The binder covered a surface of Arabidopsis thaliana chloroplastic biotin–protein ligase 1 (HCS1) where an exposed β-strand edge lay beside a helix and several loops. All structures and changes in binding described here came from computation, not experiment.

Target sequence: AMESDASCSLVLCGKSSVETEVAKGLKNKNSLKLPDNTKVSLILESEAKNLVKDDDNSFNLSLFMNSIITHRFGRFLIWSPRLSSTHDVVSHNFSELPVGSVCVTDIQFKGRGRTKNVWESPKGCLMYSFTLEMEDGRVVPLIQYVVSLAVTEAVKDVCDKKGLPYIDVKIKWPNDLYVNGLKVGGILCTSTYRSKKFNVSVGVGLNVDNGQPTTCLNAVLKGMAPESNLLKREEILGAFFHKFEKFFDLFMDQGFKSLEELYYRTWLHSEQRVIVEDKVEDQVVQNVVTIQGLTSSGYLLAVGDDNQMYELHPDGNSFDFFKGLVRRKI

Starting minibinder, 86 residues: MTIKITFKIEAMKLEIEIEITVSDPEELAEIFRWLLELAEKFGADEVEIEVRVEENGKTYKFTIKVSDPEEALRILEEIIKLIKEL

In silico complex, binder last:
């Protein structure tokens, strides 16, 4: 059965008059669509005072837009107080939106349609998705590493500018972010290829100010400096796009090699020793290897005590499930 | 003739879907080699390719779902031969 509560208001906000005119055009054409027959209402920021409430926990559109100094990314914002998926908004409407558009929500939920138990992410998480284009499919998966680096550097930059202690955000291969052994964020990328370009949609979740179920950046900060100023989602996102735009340009011009030194400084796996299990003629052979970095394809490069090189394809968890790892030389 | 190719893989938790449209079947061999090269570089366990051909008001559809690049290449070469005979 179809339910009338499957509706969504999207507030459109541009950095400058150019983006504002795009927003007006989208609204006039009612051009944006979402899956699952969700009804979409497009609202310009200038019209949205009832949705953009004076609430300390709502995403502050003006604060974010004032922070944007980029030329491409983050200049067109789509916001809603609740969404099922920011990623769906930008990916399903890729061709209608300026490249670099970002969708943000305060609460992202997992609706089942026929159940009354809707799972909601806690308010205070920075939940966003944005778009980019690439031409070379061989390096598309490496974009996850560029995004991860931009997140960690954005947190560092905001802490520096506010005189706060560093929060040691670490990257767990391939797309997770950790602090003190606890996950604080994750990255989701999808891509479609059309008109000789890869259309990439990037979703990011970062625990900035949510209290549960895991840790968040502000909880860590309070533990380090109890009376410090707290991080705001808007500041982090603005810093993210500043860092990402610079890193993306460098990545597209010079490849990921140009970012590797900085990336490895925040990487959990630098010089990590792990046990790799191989099967040779019905025998399990165990080798201790030391993680060296990333291969050109984006997998893990390691060297063993046997001086052999390994490309490791772990299944996204600890290395105790290495049974499918490649056993060829680099 | 209009030929639409849909290719889906997942690598390192990144999902990639490629749609290519061409009008000349002579381009297919190069396109299929490019797609299989991407799947191999990304370490994909399985390759799904759909080829949809529209010619003279008729629609033909070929679907491939294999985990072996050599088998995939062999099957795609046969599909190219069939398309050229349309």
């Amino acid at each position: 059965a179809m339910e009338s509560d499957a509706s969504c208001s999207l507030v459109l906000c541009g950095k400058s008059s150019v983006e504002t005119e795009v927003a007006k055009g989208l609204k006039n054409k009612n051009s944006l669509k979402l899956p699952d027959n969700t009804k979409v209402s497009l609202i310009l920021e200038s019209e949205a005072k009832n949705l953009v409430k004076d609430d300390d926990n709502s995403f502050n559109l003006s604060l974010f837009m004032n922070s944007i100094i980029t030329h491409r990314f983050g200049r067109f914002l789509i916001w809603s107080p609740r969404l099922s998926s920011t990623h769906d908004v930008v990916s399903h409407n890729f061709s209608e939106l300026p490249v670099g558009s970002v969708c943000v929500t305060d609460i992202q939920f997992k609706g089942r349609g026929r159940t009354k138990n809707v799972w909601e992410s806690p308010k205070g998480c920075l939940m966003y998705s944005f778009t980019l284009e690439m031409e070379d499919g061989r390096v598309v998966p490496l974009i996850q590493y560029v995004v991860s680096l931009a997140v960690t550097e954005a947190v560092k930059d905001v802490c520096d500018k506010k005189g706060l202690p560093y929060i040691d955000v670490k990257i767990k291969w391939p797309n997770d972010l950790y602090v003190n052994g606890l996950k604080v964020g994750g990255i989701l990328c999808t891509s479609t290829y059309r008109s000789k370009k890869f259309n990439v949609s990037v979703g990011v979740g970062l625990n900035v100010d949510n209290g549960q179920p895991t840790t968040c950046l502000n909880a860590v900060l309070k533990g380090m400096a109890p009376e410090s100023n707290l991080l705001k989602r808007e500041e982090i996102l603005g810093a993210f796009f500043h860092k990402f735009e610079k890193f993306f340009d460098l990545f597209m011009d010079q490849g990921f090699k140009s970012l590797e030194e900085l990336y490895y400084r925040t990487w959990l796996h630098s010089e990590q020793r792990v046990i790799v299990e191989d099967k040779v003629e019905d025998q399990v052979v165990q080798n201790v290897v030391t993680i060296q970095g990333l291969t050109s394809s984006g997998y893990l490069l390691a060297v063993g005590d046997d001086n052999q090189m390994y490309e490791l394809h772990p299944d996204g968890n600890s290395f105790d499930f290495f049974k499918g790892l490649v056993r060829r030389k680099i | 003739m209009t030929i639409k190719i849909t290719f889906k893989i997942e690598a390192m938790k990144l999902e990639i879907e490629i749609e290519i449209t061409v009008s000349d079947p002579e381009e297919l061999a190069e396109i299929f080699r490019w797609l299989l090269e991407l799947a191999e570089k990304f370490g994909a366990d399985e390759v799904e390719i759909e080829v949809r051909v529209e010619e003279n008001g008729k629609t033909y559809k070929f679907t491939i779902k294999v985990s072996d690049p050599e088998e995939a290449l062999r099957i795609l070469e046969e599909i190219i031969k069939l398309i050229k005979e349309l």

Initially, the binder's second strand paired with the backbone of target C189, S191 and Y193. Binder M12, in the preceding loop, lay against target P141, W173 and Y299, while K41 and F42 of the first helix met target R138. Throughout, residues numbered above 86 belong to the target.

The A11S/L14M variant was predicted to bind about as well as the starting design. It adopted a different pose: residue 11 lost its marginal contact with Y299, and residue 14 left V140, P141, Q144 and C189 for Y145 and W173. Because the binder moved, this said little about methionine at the original site. Neither replacement was kept.

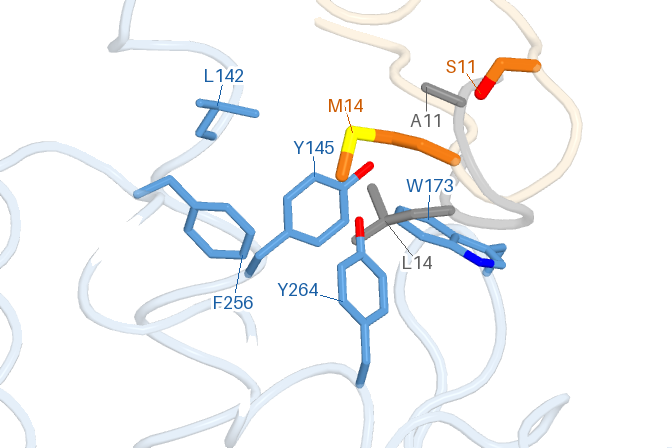
A11S and L14M near target Y145 and W173, with the old binder laid onto the new pose (old side chains gray, new ones orange, target residues blue). Throughout, dashed lines are the polar contacts of just the one model drawn; the text follows the consensus of the predictions, so the two can differ.

With I16L, the complex was expected to be more stable. Isoleucine at this second-strand position had touched only S191, whereas leucine also reached T192 and F198, perhaps because it branches farther from the backbone. Binder L38 gained F198 and F42 exchanged R138 for V140. The added nonpolar packing apparently outweighed losing the E19–R194 salt bridge and the F42–Y299 hydrogen bond. This became the running best.

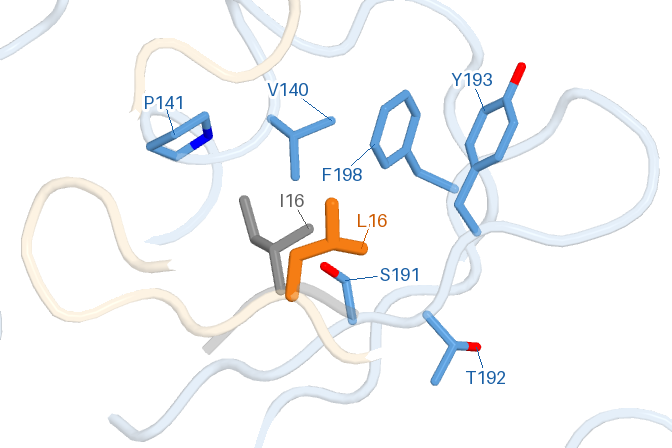
I16L beside target S191, T192 and F198.

L14M/L16I/E17W, compared with the running best, was predicted to reduce affinity. Binder E17 had paired with the backbone of S191; in a new pose, W17 lay against R114 and L188 and made a backbone hydrogen bond to Q144. Residue 14 moved to W173 and D320–F322, and residue 16 to P141 and F319. Lost strand pairing was a plausible cause, and the variant was dropped.

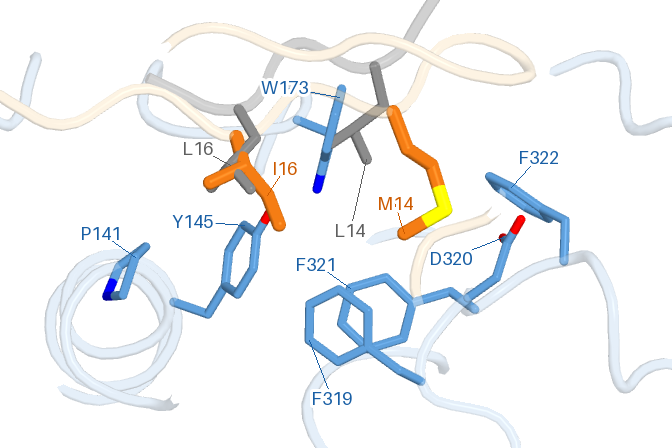
L14M and L16I near target W173 and F319–F322, with the old binder laid onto the new pose.

All told, the L14M/L16I/L38M variant bound more weakly in the model. M14 added I143, Q144 and T190 to leucine's contacts, but residue 16 traded T192 and F198 for P141, and helix residue 38 lost Y193. Binder K41 also came close to the similarly charged R138. Reduced aromatic packing or repulsion may have offset the gain at 14. Nothing was carried forward.

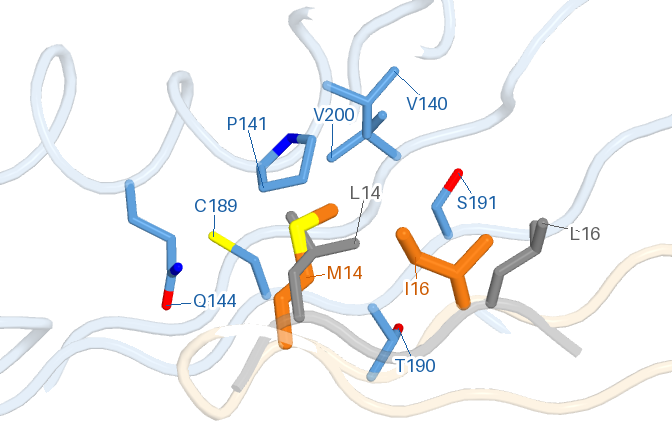
L14M and L16I among target V140, P141, Q144 and C189–S191.

With L14M, E40L and K41W installed, the design was predicted to be a far superior binder. M14 retained V140, P141 and C189 and added I143, Q144, T190 and S191, suggesting that its flexible chain suited the pocket between target helix and strand. W41 preserved a hydrogen bond to the R138 backbone and now rested against R138, S296 and S297. An indole offers a broad surface beside arginine without lysine's positive charge. Residue 40 made no lasting contact before or after. The pose shifted, taking L16 from the target strands to V140 and P141. The individual contributions were not separated, and all three replacements entered the running best.

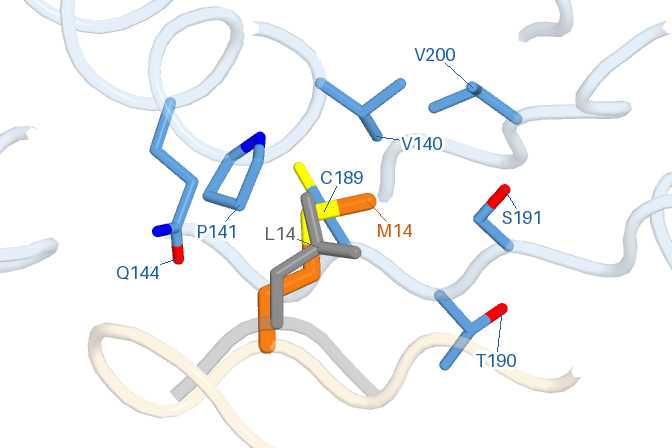
L14M with target V140, P141, Q144, C189–S191 and V200.

The L16I/L40E/W41Q variant was computed to be about as good a binder as the running best. Q41 lost S296 but kept S297, R138 and the hydrogen bond, hinting that a neutral polar side chain could also serve there. I16 exchanged V140 for S191 and F198, and E40 gained a backbone hydrogen bond to R328, either of which could have masked a cost. The running best was unchanged.

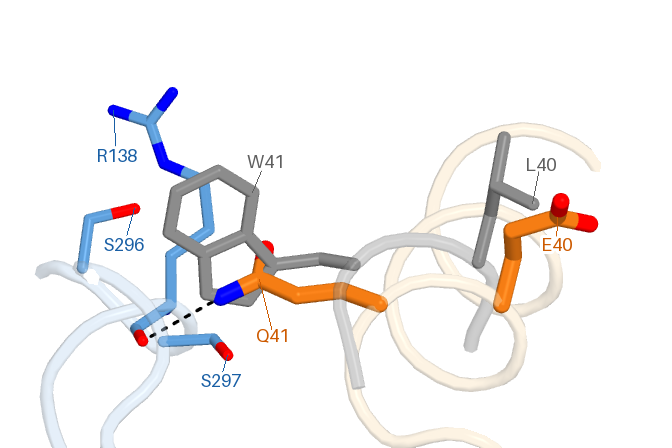
W41Q and L40E near target R138, S296 and S297.

The L40E/W41K variant was expected to bind less avidly than the running best. Residue 40 stayed off the target, while K41 still touched R138 but lost the hydrogen bond, S296 and S297. Binder M14 also lost Q144 and T190. Lysine was the likelier culprit, since it covered less surface and put a positive charge beside arginine. Both replacements were discarded.

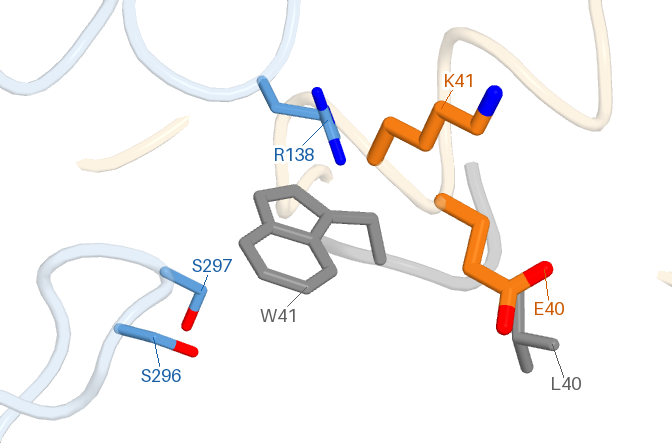
W41K and L40E near target R138, S296 and S297.

Once the binder acquired M1S, L16I, I18V, L40E and L82R, the modelled complex was about as stable as before. I16 gained F198 while the shorter V18 lost it and kept only Y193, so these strand changes may have cancelled. Positions 1, 40 and 82 had no persistent target contacts in either form. The set was not adopted.

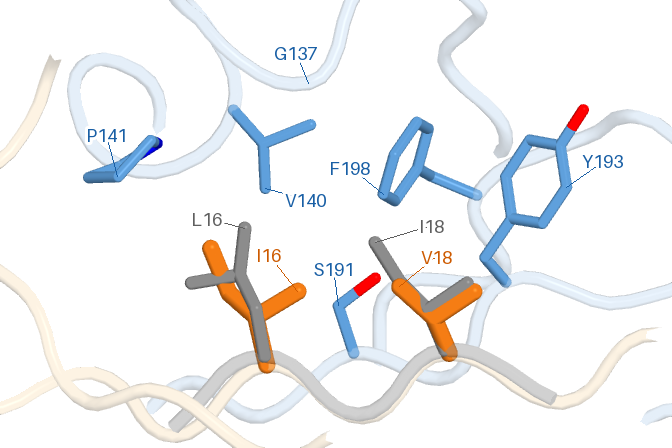
L16I and I18V with target V140, P141, Y193 and F198.

M1S alone, compared with the running best, was predicted to reduce affinity sharply. M1 had not engaged the target, and the variant could not be placed reliably. Contacts did not explain the result, and the same replacement had just been tolerated in combination, so its meaning was doubtful. M1 stayed.

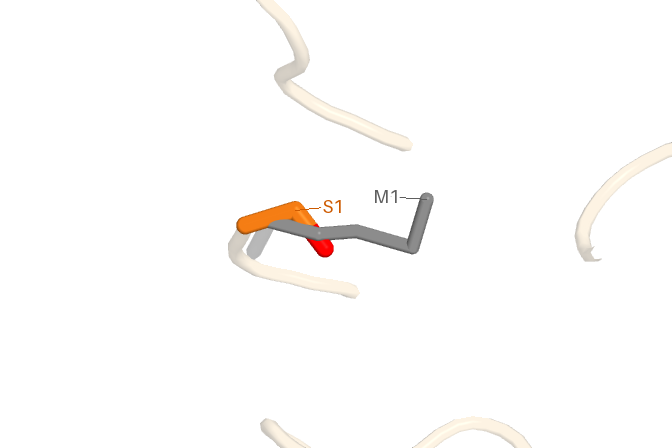
M1S, with the old binder laid onto the new pose and no target residue close enough to draw.

Overall, the M1S/L16I/I18V variant bound slightly more weakly in the prediction. Contact with F198 again passed from residue 18 to residue 16, and residue 1 remained off the interface. This time binder E19 also lost its backbone pairing with Y193 and its salt bridge to R194, which might account for the small decline. The running best stood.

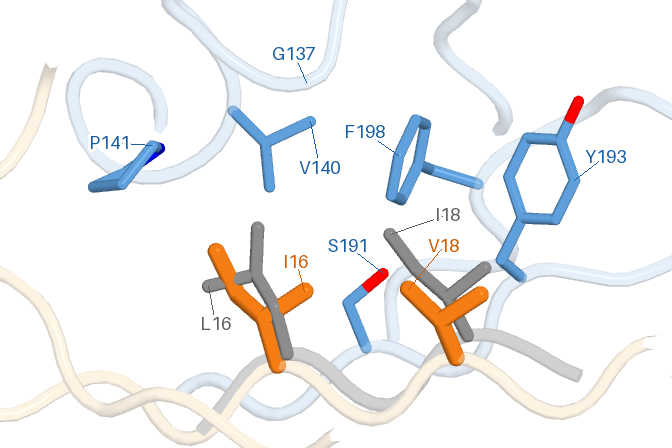
L16I and I18V beside target P141, S191, Y193 and F198.

With T6R, L16I, T21E, R52E and L82R installed, the design was predicted to be a slightly superior binder. I16 kept V140 and P141 and added S191 and F198, spanning target helix and sheet with I18 still in place. The other replacements altered charges without making steady target contacts, so isoleucine could not take sole credit. Leucine's earlier advantage suggested that the preference at 16 depended on its surroundings. All five were carried forward.

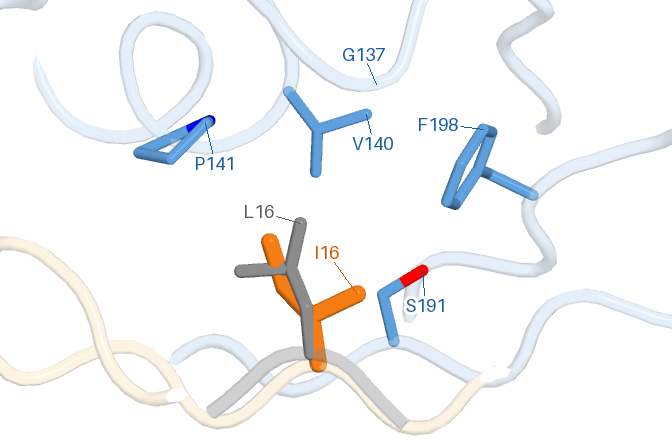
L16I among target V140, P141, S191 and F198.

The M14W variant was computed to be a far worse binder than the running best. Tryptophan kept methionine's contacts, added S191 and V200, and hydrogen-bonded to S191. However, binder E15 lost its backbone pairing with S191, and I16 lost V140 and S191. The rigid ring probably took up too much room for the neighbouring strand residues to sit properly. M14 was retained.

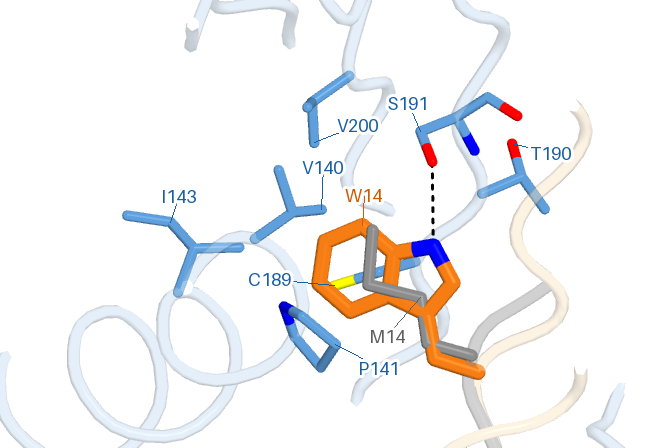
M14W among target V140, P141, I143, C189–S191 and V200.

The L40E variant was expected to bind much as the running best did. Neither side chain at this helix position held a contact with the target. This pointed to position 41 as the source of the earlier L40E/W41K loss, and suggested that E40L had contributed little alongside L14M and K41W. L40 stayed.

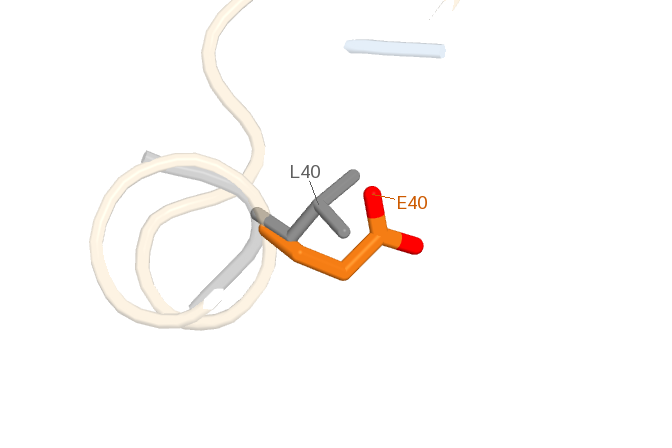
L40E, with no target residue close enough to draw.

With M12Y, the complex was predicted to be slightly less stable. Tyrosine preserved this loop residue's contacts, including P141, W173 and Y299, and added Y145 and a hydrogen bond to the S297 backbone. Nearby, binder E15 gained a salt bridge to K116, but K13 approached the positively charged R114. That repulsion, or the stiffer ring, may have outweighed the gains. The replacement was not kept.

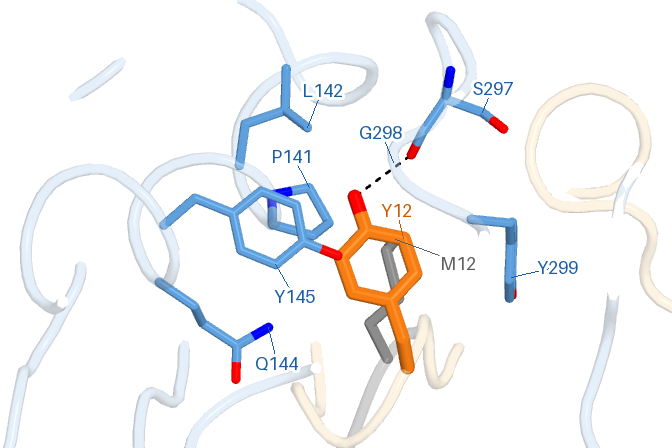
M12Y with target P141, Q144, Y145 and S297–Y299.

The best design overall carried T6R, L14M, T21E, E40L, K41W, R52E and L82R, with position 16 back at isoleucine. It was predicted to bind far better than the start, through a confidently modelled interface.

Final sequence: MTIKIRFKIEAMKMEIEIEIEVSDPEELAEIFRWLLELALWFGADEVEIEVEVEENGKTYKFTIKVSDPEEALRILEEIIKRIKEL

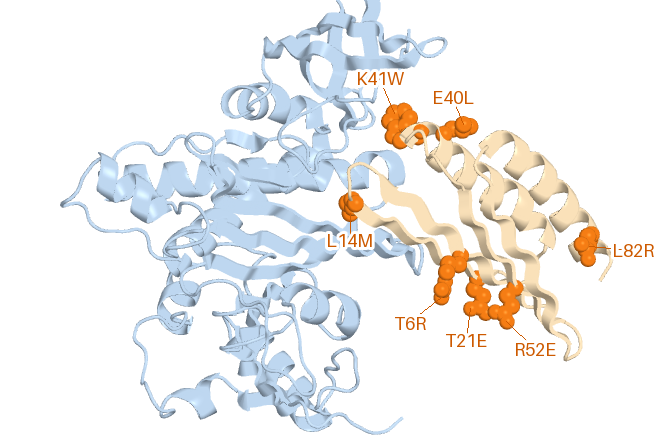
The whole final complex, with the target pale blue, the binder pale orange and side chains that differ from the start as orange spheres.

The predictions favored a binder whose residues 15, 17 and 19 paired backbone to backbone with target S191 and Y193, supported by nonpolar side chains. Methionine suited both position 12, against P141 and W173, and position 14, in the pocket by I143 and C189. Leucine or isoleucine served at 16, depending on context, while I18 and W34 covered Y193 and F198, and F42 met P141. Beside R138, position 41 favored an uncharged side chain, tryptophan or possibly glutamine, and position 40 mattered little. The predictions argued against lysine at 41, tryptophan at 14 and, mildly, tyrosine at 12, and against extra side-chain contacts gained at the expense of strand pairing.